Target, the C-terminal domain of an Activator of Hsp90 ATPase homologue 1/2-like protein from Sinomonas: MEPLFSHGPRSESSQPAHEVPPAHTHRLSVPAPREIAYSAFVGDIHLWWPSNYTGFGSSTHVYVEDGIIGEESEVGDTQAWGRVTAEDPPSSVEFAWTLAWRADAPTRVRVDFQPNPSGTGDGTTVTFVHDGWAPGAEGREQYEKYSDWPAILGRYAAYFGVPAEAVETIK

Starting minibinder, 85 residues: MSKEEKLEKIIDEVKEEQDEVEDDLIASGFRDPEKYRELGELKLLVWFLNKLYHKYIKGEPPDLSKFKPKHGSKAILDEFIEILR

Predicted structure:
Amino acid sequence: MEPLFSHGPRSESSQPAHEVPPAHTHRLSVPAPREIAYSAFVGDIHLWWPSNYTGFGSSTHVYVEDGIIGEESEVGDTQAWGRVTAEDPPSSVEFAWTLAWRADAPTRVRVDFQPNPSGTGDGTTVTFVHDGWAPGAEGREQYEKYSDWPAILGRYAAYFGVPAEAVETIK
Amino acid sequence: MSKEEKLEKIIDEVKEEQDEVEDDLIASGFRDPEKYRELGELKLLVWFLNKLYHKYIKGEPPDLSKFKPKHGSKAILDEFIEILR
Repeated sequence: MEPLFSHGPRSESSQPAHEVPPAHTHRLSVPAPREIAYSAFVGDIHLWWPSNYTGFGSSTHVYVEDGIIGEESEVGDTQAWGRVTAEDPPSSVEFAWTLAWRADAPTRVRVDFQPNPSGTGDGTTVTFVHDGWAPGAEGREQYEKYSDWPAILGRYAAYFGVPAEAVETIK
Repeated sequence: MSKEEKLEKIIDEVKEEQDEVEDDLIASGFRDPEKYRELGELKLLVWFLNKLYHKYIKGEPPDLSKFKPKHGSKAILDEFIEILR
């Protein structure tokens, strides 16, 4: 009989803990130039971000200010959702993201704004990427946790009069 | 009316309009972009007026640094601030 300690009992030990989930990638076109699409995303976020995806609910103000994306309640309570890690207006913004997760395990959110290839001059293709998952099982949990971006980005689309269904999931 | 009653009346009137716009938007299935933008503006305005009111009741100075109106909210905000003075 083999020694008792050669492979102690391990739940999930056969799982490929090193596999990295894919990015959550979404794309939509809005009928506005990049400057407007960009400023709506970071400057008007309080107008379109759905209240059920906040810590304080309907009594909150969502903002991107002073390198922080976050919210403030009517009574001055605050919750940081992340930090701006890169910014190239009107072309892109990137965040270290912690909303709905522990602050010492941030993920990465990046949004890119490119002119539509149609040559009309009026539209912007907005590409949203959420990745940067933690190693192992925690990263799989993060990936599954953050699966509602189409609903959130649908509100950004509706802000421009674009149907929420126009938000495409890219595999 | 007292100052507090005037301030509360403004907040209540904006909340009533918020409720009306929200009801209209729900009835449309969120297919009215003008109402959608209007609802967002009213929510921001209510939030900021309540924040100013809470500070006023506590005897603290108002903080206008976080408010960035984008549409027709400025007239109501200016009225509210004038009463606060």

The site runs from a helical patch on the target (Arg155, Ala158, Tyr159), past His46 and His61, to an acidic stretch around Glu72 and Glu74. The binder lays its second helix across it, and loop lysines reach the target's Asp44 and Glu65. Every structure and binding effect here comes from computation, not experiment. Each mutant is compared with its parent, the best design so far.

## Tyr36Phe/Lys43Arg

The Tyr36Phe/Lys43Arg pair enhances predicted affinity for the target. Losing its hydroxyl costs binder residue 36 a hydrogen bond to the target's Arg155, but the ring still packs against Arg155, Ala158 and Tyr159 and now meets Trp48 too. A purely hydrophobic ring may suit this patch, though the new arginine, which only grazes the target's Ser51, could contribute. This becomes the parent.

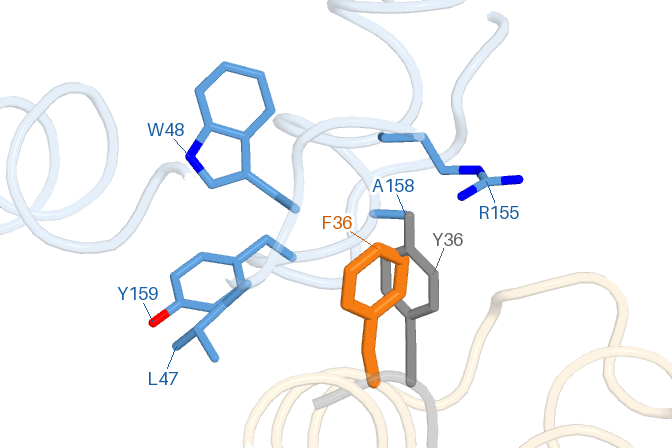
Tyr36Phe beside target Trp48, Arg155 and Tyr159, with the old side chain gray, the new one orange and target residues blue. Dashes in these pictures mark polar contacts in a single prediction; the text follows the consensus of the predictions, so the two can differ.

## Phe30Glu/Lys51Gln

Put simply, Phe30Glu/Lys51Gln is predicted to make this binder stick about as tightly as before. Binder loop position 30 hardly touches the target either way. At 51, glutamine trades a salt bridge with the target's Glu72 for hydrogen bonds to Glu72 and the Ser73 backbone. The binder's Lys66 picks up the bridge, perhaps compensating. The parent stays.

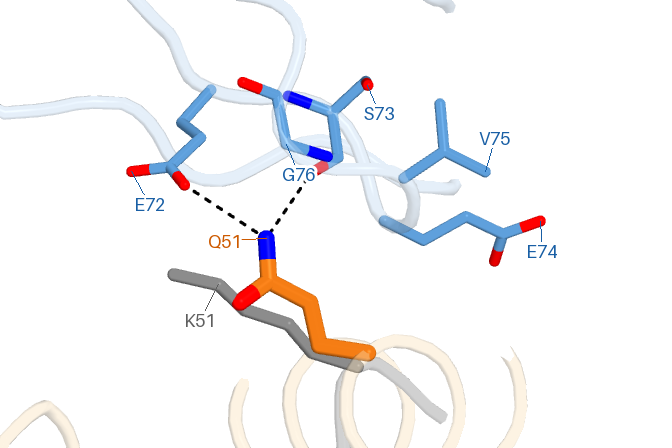
Lys51Gln near target Glu72, Ser73 and Glu74.

## Pro33Gln/Asn50Phe/Lys51His/His54Gln

With Pro33Gln/Asn50Phe/Lys51His/His54Gln in place, predicted binding falls sharply. In the parent, Pro33 rests on the target's Gly161, while the other three line the Glu72–Val75 stretch. The mutant cannot be placed reliably on the target, so there are no new contacts to explain the loss, and it is dropped.

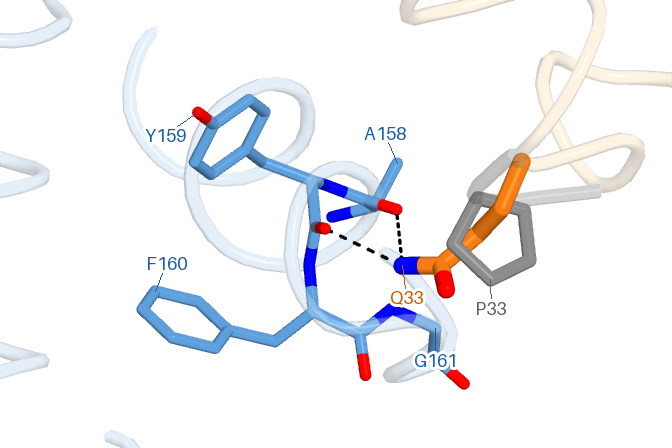
Pro33Gln near target Ala158 through Gly161.

## Phe30Tyr

The Phe30Tyr substitution is roughly neutral with respect to predicted affinity. Either ring only skims the target's Arg155 and Ala158, so the added hydroxyl seems to have little to do. The binder's Trp47 gains a hydrogen bond to the target's Ser73 backbone without evident benefit. The parent is unchanged.

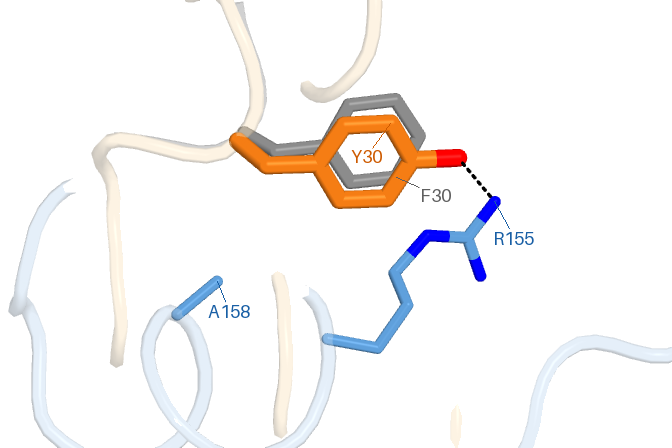
Phe30Tyr beside target Arg155 and Ala158.

## Leu44Tyr

Put simply, Leu44Tyr makes this binder stick much more tightly in the model. Like the leucine, the tyrosine packs from the middle of helix 2 against the target's His46 and His61. Its broad, flat ring probably fits those histidines better than a branched aliphatic chain does. The binder's Glu41 also settles against the target's Leu47. This mutant is the new parent.

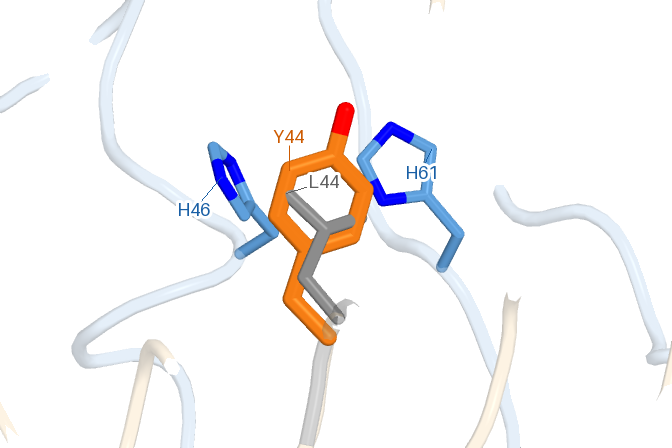
Leu44Tyr with target His46 and His61.

## Arg31Phe

With Arg31Phe in place, predicted binding stays about level. The loop arginine only brushes the target's Pro163, whereas phenylalanine packs against it, and the binder's Pro33 gains contact with the target's Phe160. Extra packing at this edge apparently counts for little, and Arg31 stays.

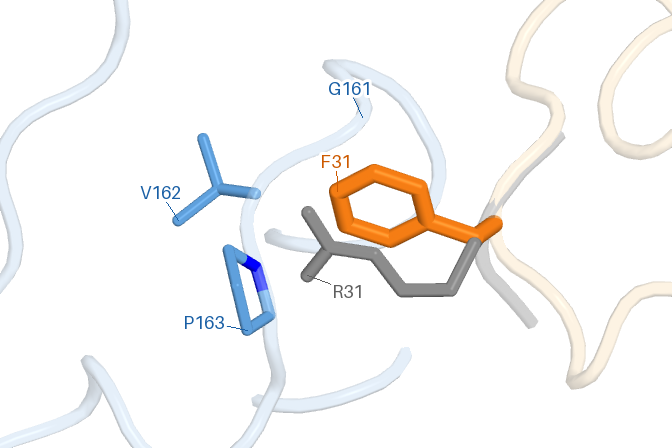
Arg31Phe near target Gly161, Val162 and Pro163.

## Pro33Gly/Lys51Val/Tyr53Phe

The Pro33Gly/Lys51Val/Tyr53Phe combination enhances computed affinity. Glycine gives up proline's packing on the target's Gly161. Valine keeps contact with the target's Glu74 but loses the Glu72 salt bridge, which again passes to the binder's Lys66. Binder residue 53 has no lasting contact in either form. These contacts do not explain the gain, but all three substitutions carry forward.

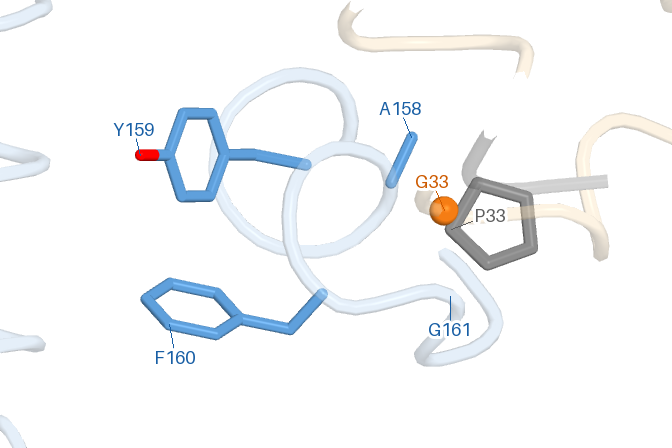
Pro33Gly near target Ala158 through Gly161.

## His54Asn/Lys58Arg

Put simply, His54Asn/Lys58Arg should leave this binder sticking much as before. Asparagine exchanges histidine's packing on the target's Glu74 and Val75 for a hydrogen bond to the Glu74 backbone, possibly an even trade. Binder residue 58 stays at the fringe of Val75. Neither substitution is kept.

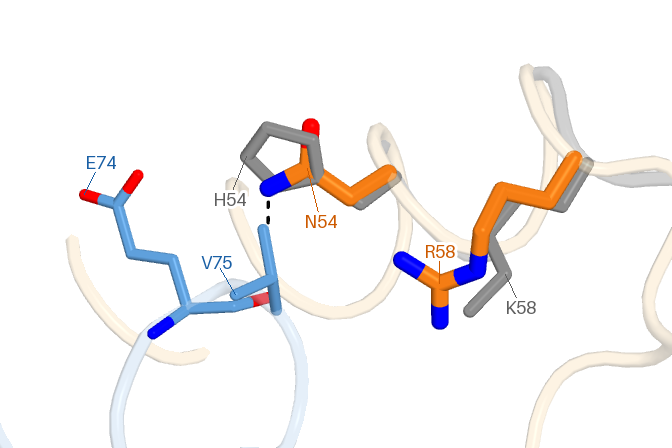
His54Asn and Lys58Arg beside target Glu74 and Val75.

## Phe30Val/Arg31Asp/Tyr44Leu/Lys70Arg

With Phe30Val/Arg31Asp/Tyr44Leu/Lys70Arg in place, modelled binding drops steeply. Leucine still touches the target's His46 and His61, but it undoes a substitution that helped greatly on its own, making it the main suspect. In the binder's loops, Val30 loses touch, residue 31 shifts from the target's Pro163 to Gly161, and Arg70 fails to keep the salt bridge to the target's Asp44. The parent stands.

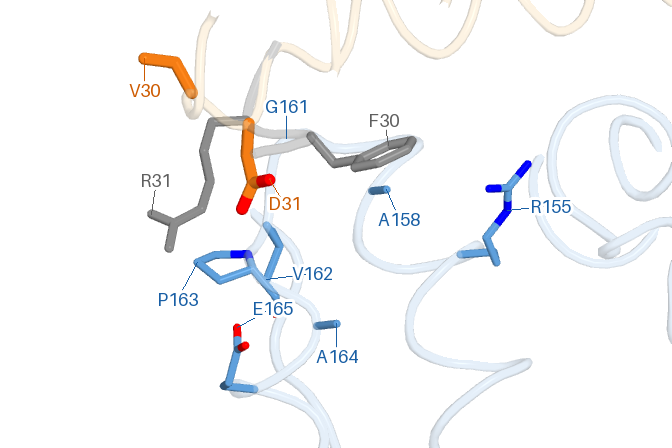
Arg31Asp and Phe30Val near target Arg155, Gly161 and Pro163.

## Asp12Ser/Gly33Tyr/Leu39Phe/Asn50Lys

The Asp12Ser/Gly33Tyr/Leu39Phe/Asn50Lys set enhances predicted affinity. Tyrosine covers the target's Ala158, Gly161 and Val162, filling space that glycine left open. Lysine replaces asparagine's hydrogen bond to the target's Glu74 with a salt bridge. Both are plausible contributors, while binder residues 12 and 39 make no sustained contact.

Elsewhere, the binder's Arg43 gains a hydrogen bond to the target's Ser51 and escapes the like charge of Arg155, though its Lys66 lets go of the target's Glu72. All four substitutions enter the parent.

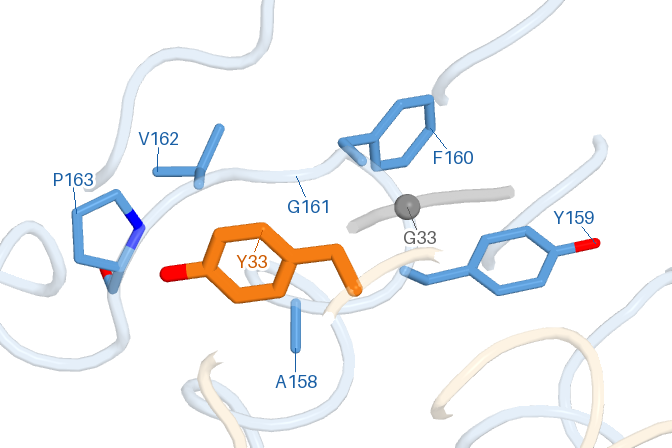
Gly33Tyr with target Ala158, Gly161 and Val162.

## Tyr33Trp/Phe36Val/Trp47Phe/Lys70Arg

Put simply, Tyr33Trp/Phe36Val/Trp47Phe/Lys70Arg is expected to make this binder stick less tightly. Trp33 extends to the target's Pro163, and Arg70 holds the Asp44 salt bridge this time. But the small Val36 retains only Ala158 of its hydrophobic patch. Phe47 still packs on the target, yet without tryptophan's ring NH it cannot hydrogen bond to the backbone of Glu72 and Ser73. Those losses likely outweigh the added contact, and the mutant is set aside.

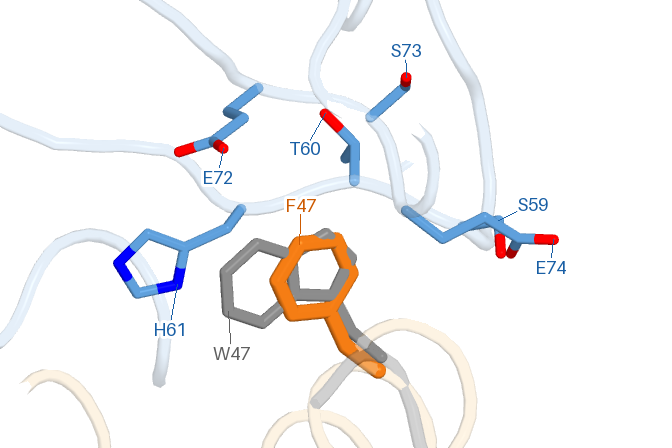
Trp47Phe near target Thr60, His61, Glu72 and Ser73.

## Phe30Glu/Phe36Met/Lys70Phe

With Phe30Glu/Phe36Met/Lys70Phe in place, computed binding falls. Methionine, like valine, reaches only the target's Ala158, suggesting that position 36 needs a ring. Glu30 loses the packing on the target's Arg155 that this parent's phenylalanine makes, and uncharged Phe70 forfeits the salt bridge to the target's Asp44. Any of these could matter, and none is kept.

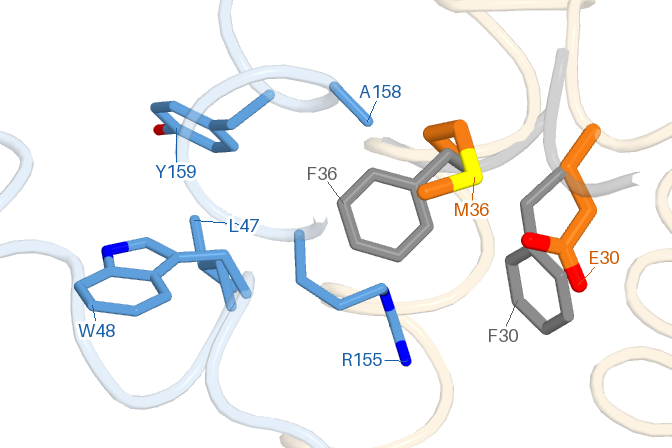
Phe36Met and Phe30Glu near target Trp48, Arg155 and Ala158.

## Arg37Gln/Tyr44Ile/Val51Ile

The Arg37Gln/Tyr44Ile/Val51Ile combination greatly reduces predicted affinity. The parent's Arg37 packs on the target's Tyr159 and hydrogen bonds to its backbone, Tyr44 covers His46, Leu47 and His61, and Val51 touches Glu74. The mutant yields no trustworthy complex, so contacts cannot settle the cause, although the ring at 44 is again missing. The parent remains.

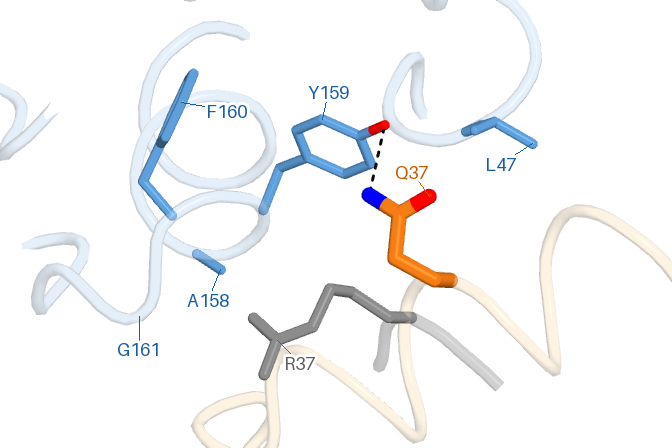
Arg37Gln near target Leu47 and Tyr159.

## Arg37His/Tyr44Val/His54Gln

Put simply, Arg37His/Tyr44Val/His54Gln makes this binder stick far less tightly in the prediction. His37 preserves both of arginine's interactions with the target's Tyr159. Val44, however, keeps only the target's His46, losing Leu47 and His61, and Gln54 gives up Glu74 while staying on Val75. Shrinking residue 44 is a likely cause, though it is not isolated here. The mutant is discarded.

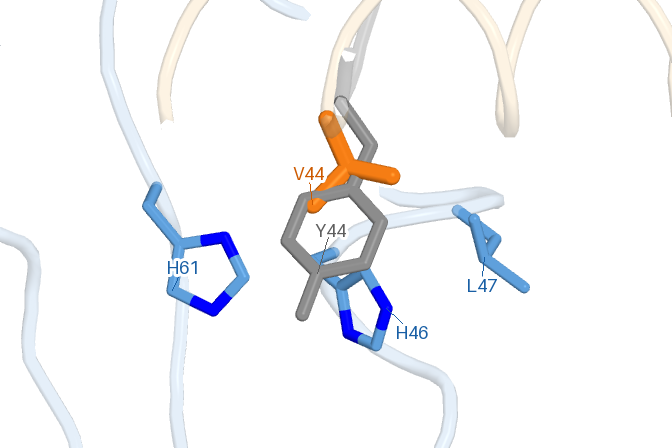
Tyr44Val with target His46, Leu47 and His61.

## Trp47Leu/Val51His/His54Tyr/Lys70Phe

With Trp47Leu/Val51His/His54Tyr/Lys70Phe in place, predicted binding falls a long way. Leucine loses tryptophan's packing and backbone hydrogen bonds at the target's Glu72 and Ser73. Tyr54 lets go of the target's Glu74, and Phe70 again abandons Asp44. A new hydrogen bond from His51 to the target's Glu74 backbone seems too little to compensate. The parent is retained.

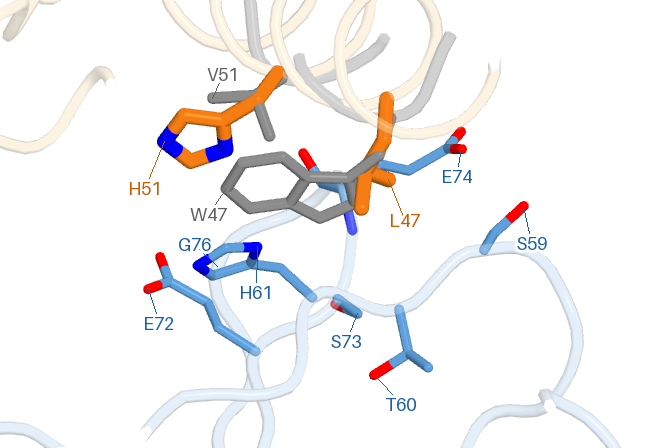
Trp47Leu and Val51His near target His61, Glu72, Ser73 and Glu74.

## What this target wants

The best design is the parent formed by Asp12Ser/Gly33Tyr/Leu39Phe/Asn50Lys. It differs from the start by Asp12Ser/Pro33Tyr/Tyr36Phe/Leu39Phe/Lys43Arg/Leu44Tyr/Asn50Lys/Lys51Val/Tyr53Phe and is predicted to bind far better, with a confidently modelled interface.

Final sequence: MSKEEKLEKIISEVKEEQDEVEDDLIASGFRDYEKFREFGELRYLVWFLKVLFHKYIKGEPPDLSKFKPKHGSKAILDEFIEILR

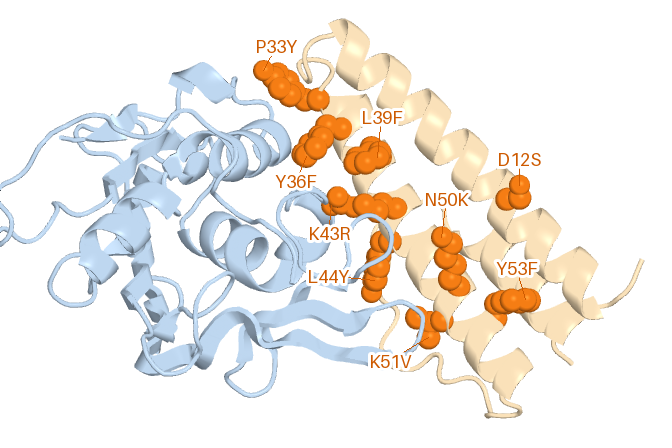
The final complex, with the target pale blue, the binder pale orange and side chains that differ from the start as orange spheres.

The predictions favor a row of aromatic side chains along the binder's second helix. The clearest case is Tyr44 against the target's His46 and His61. With support only from combined substitutions, they also favor Phe36 on the Trp48/Tyr159 patch, Tyr33 over Gly161, and Trp47, which both packs and hydrogen bonds to the target's backbone.

Around these rings, the favored design uses polar partners: the binder's Lys50 and His54 for the target's Glu74, Lys70 for Asp44, Arg43 for Ser51, and Arg37 for the Tyr159 backbone. Binder positions 30 and 31 tolerate some change, and 51 needs no charge. Avoid aliphatic replacements at 36, 44 or 47, and be wary of phenylalanine at 70, since every mutant introducing one of these is predicted to bind worse than its parent.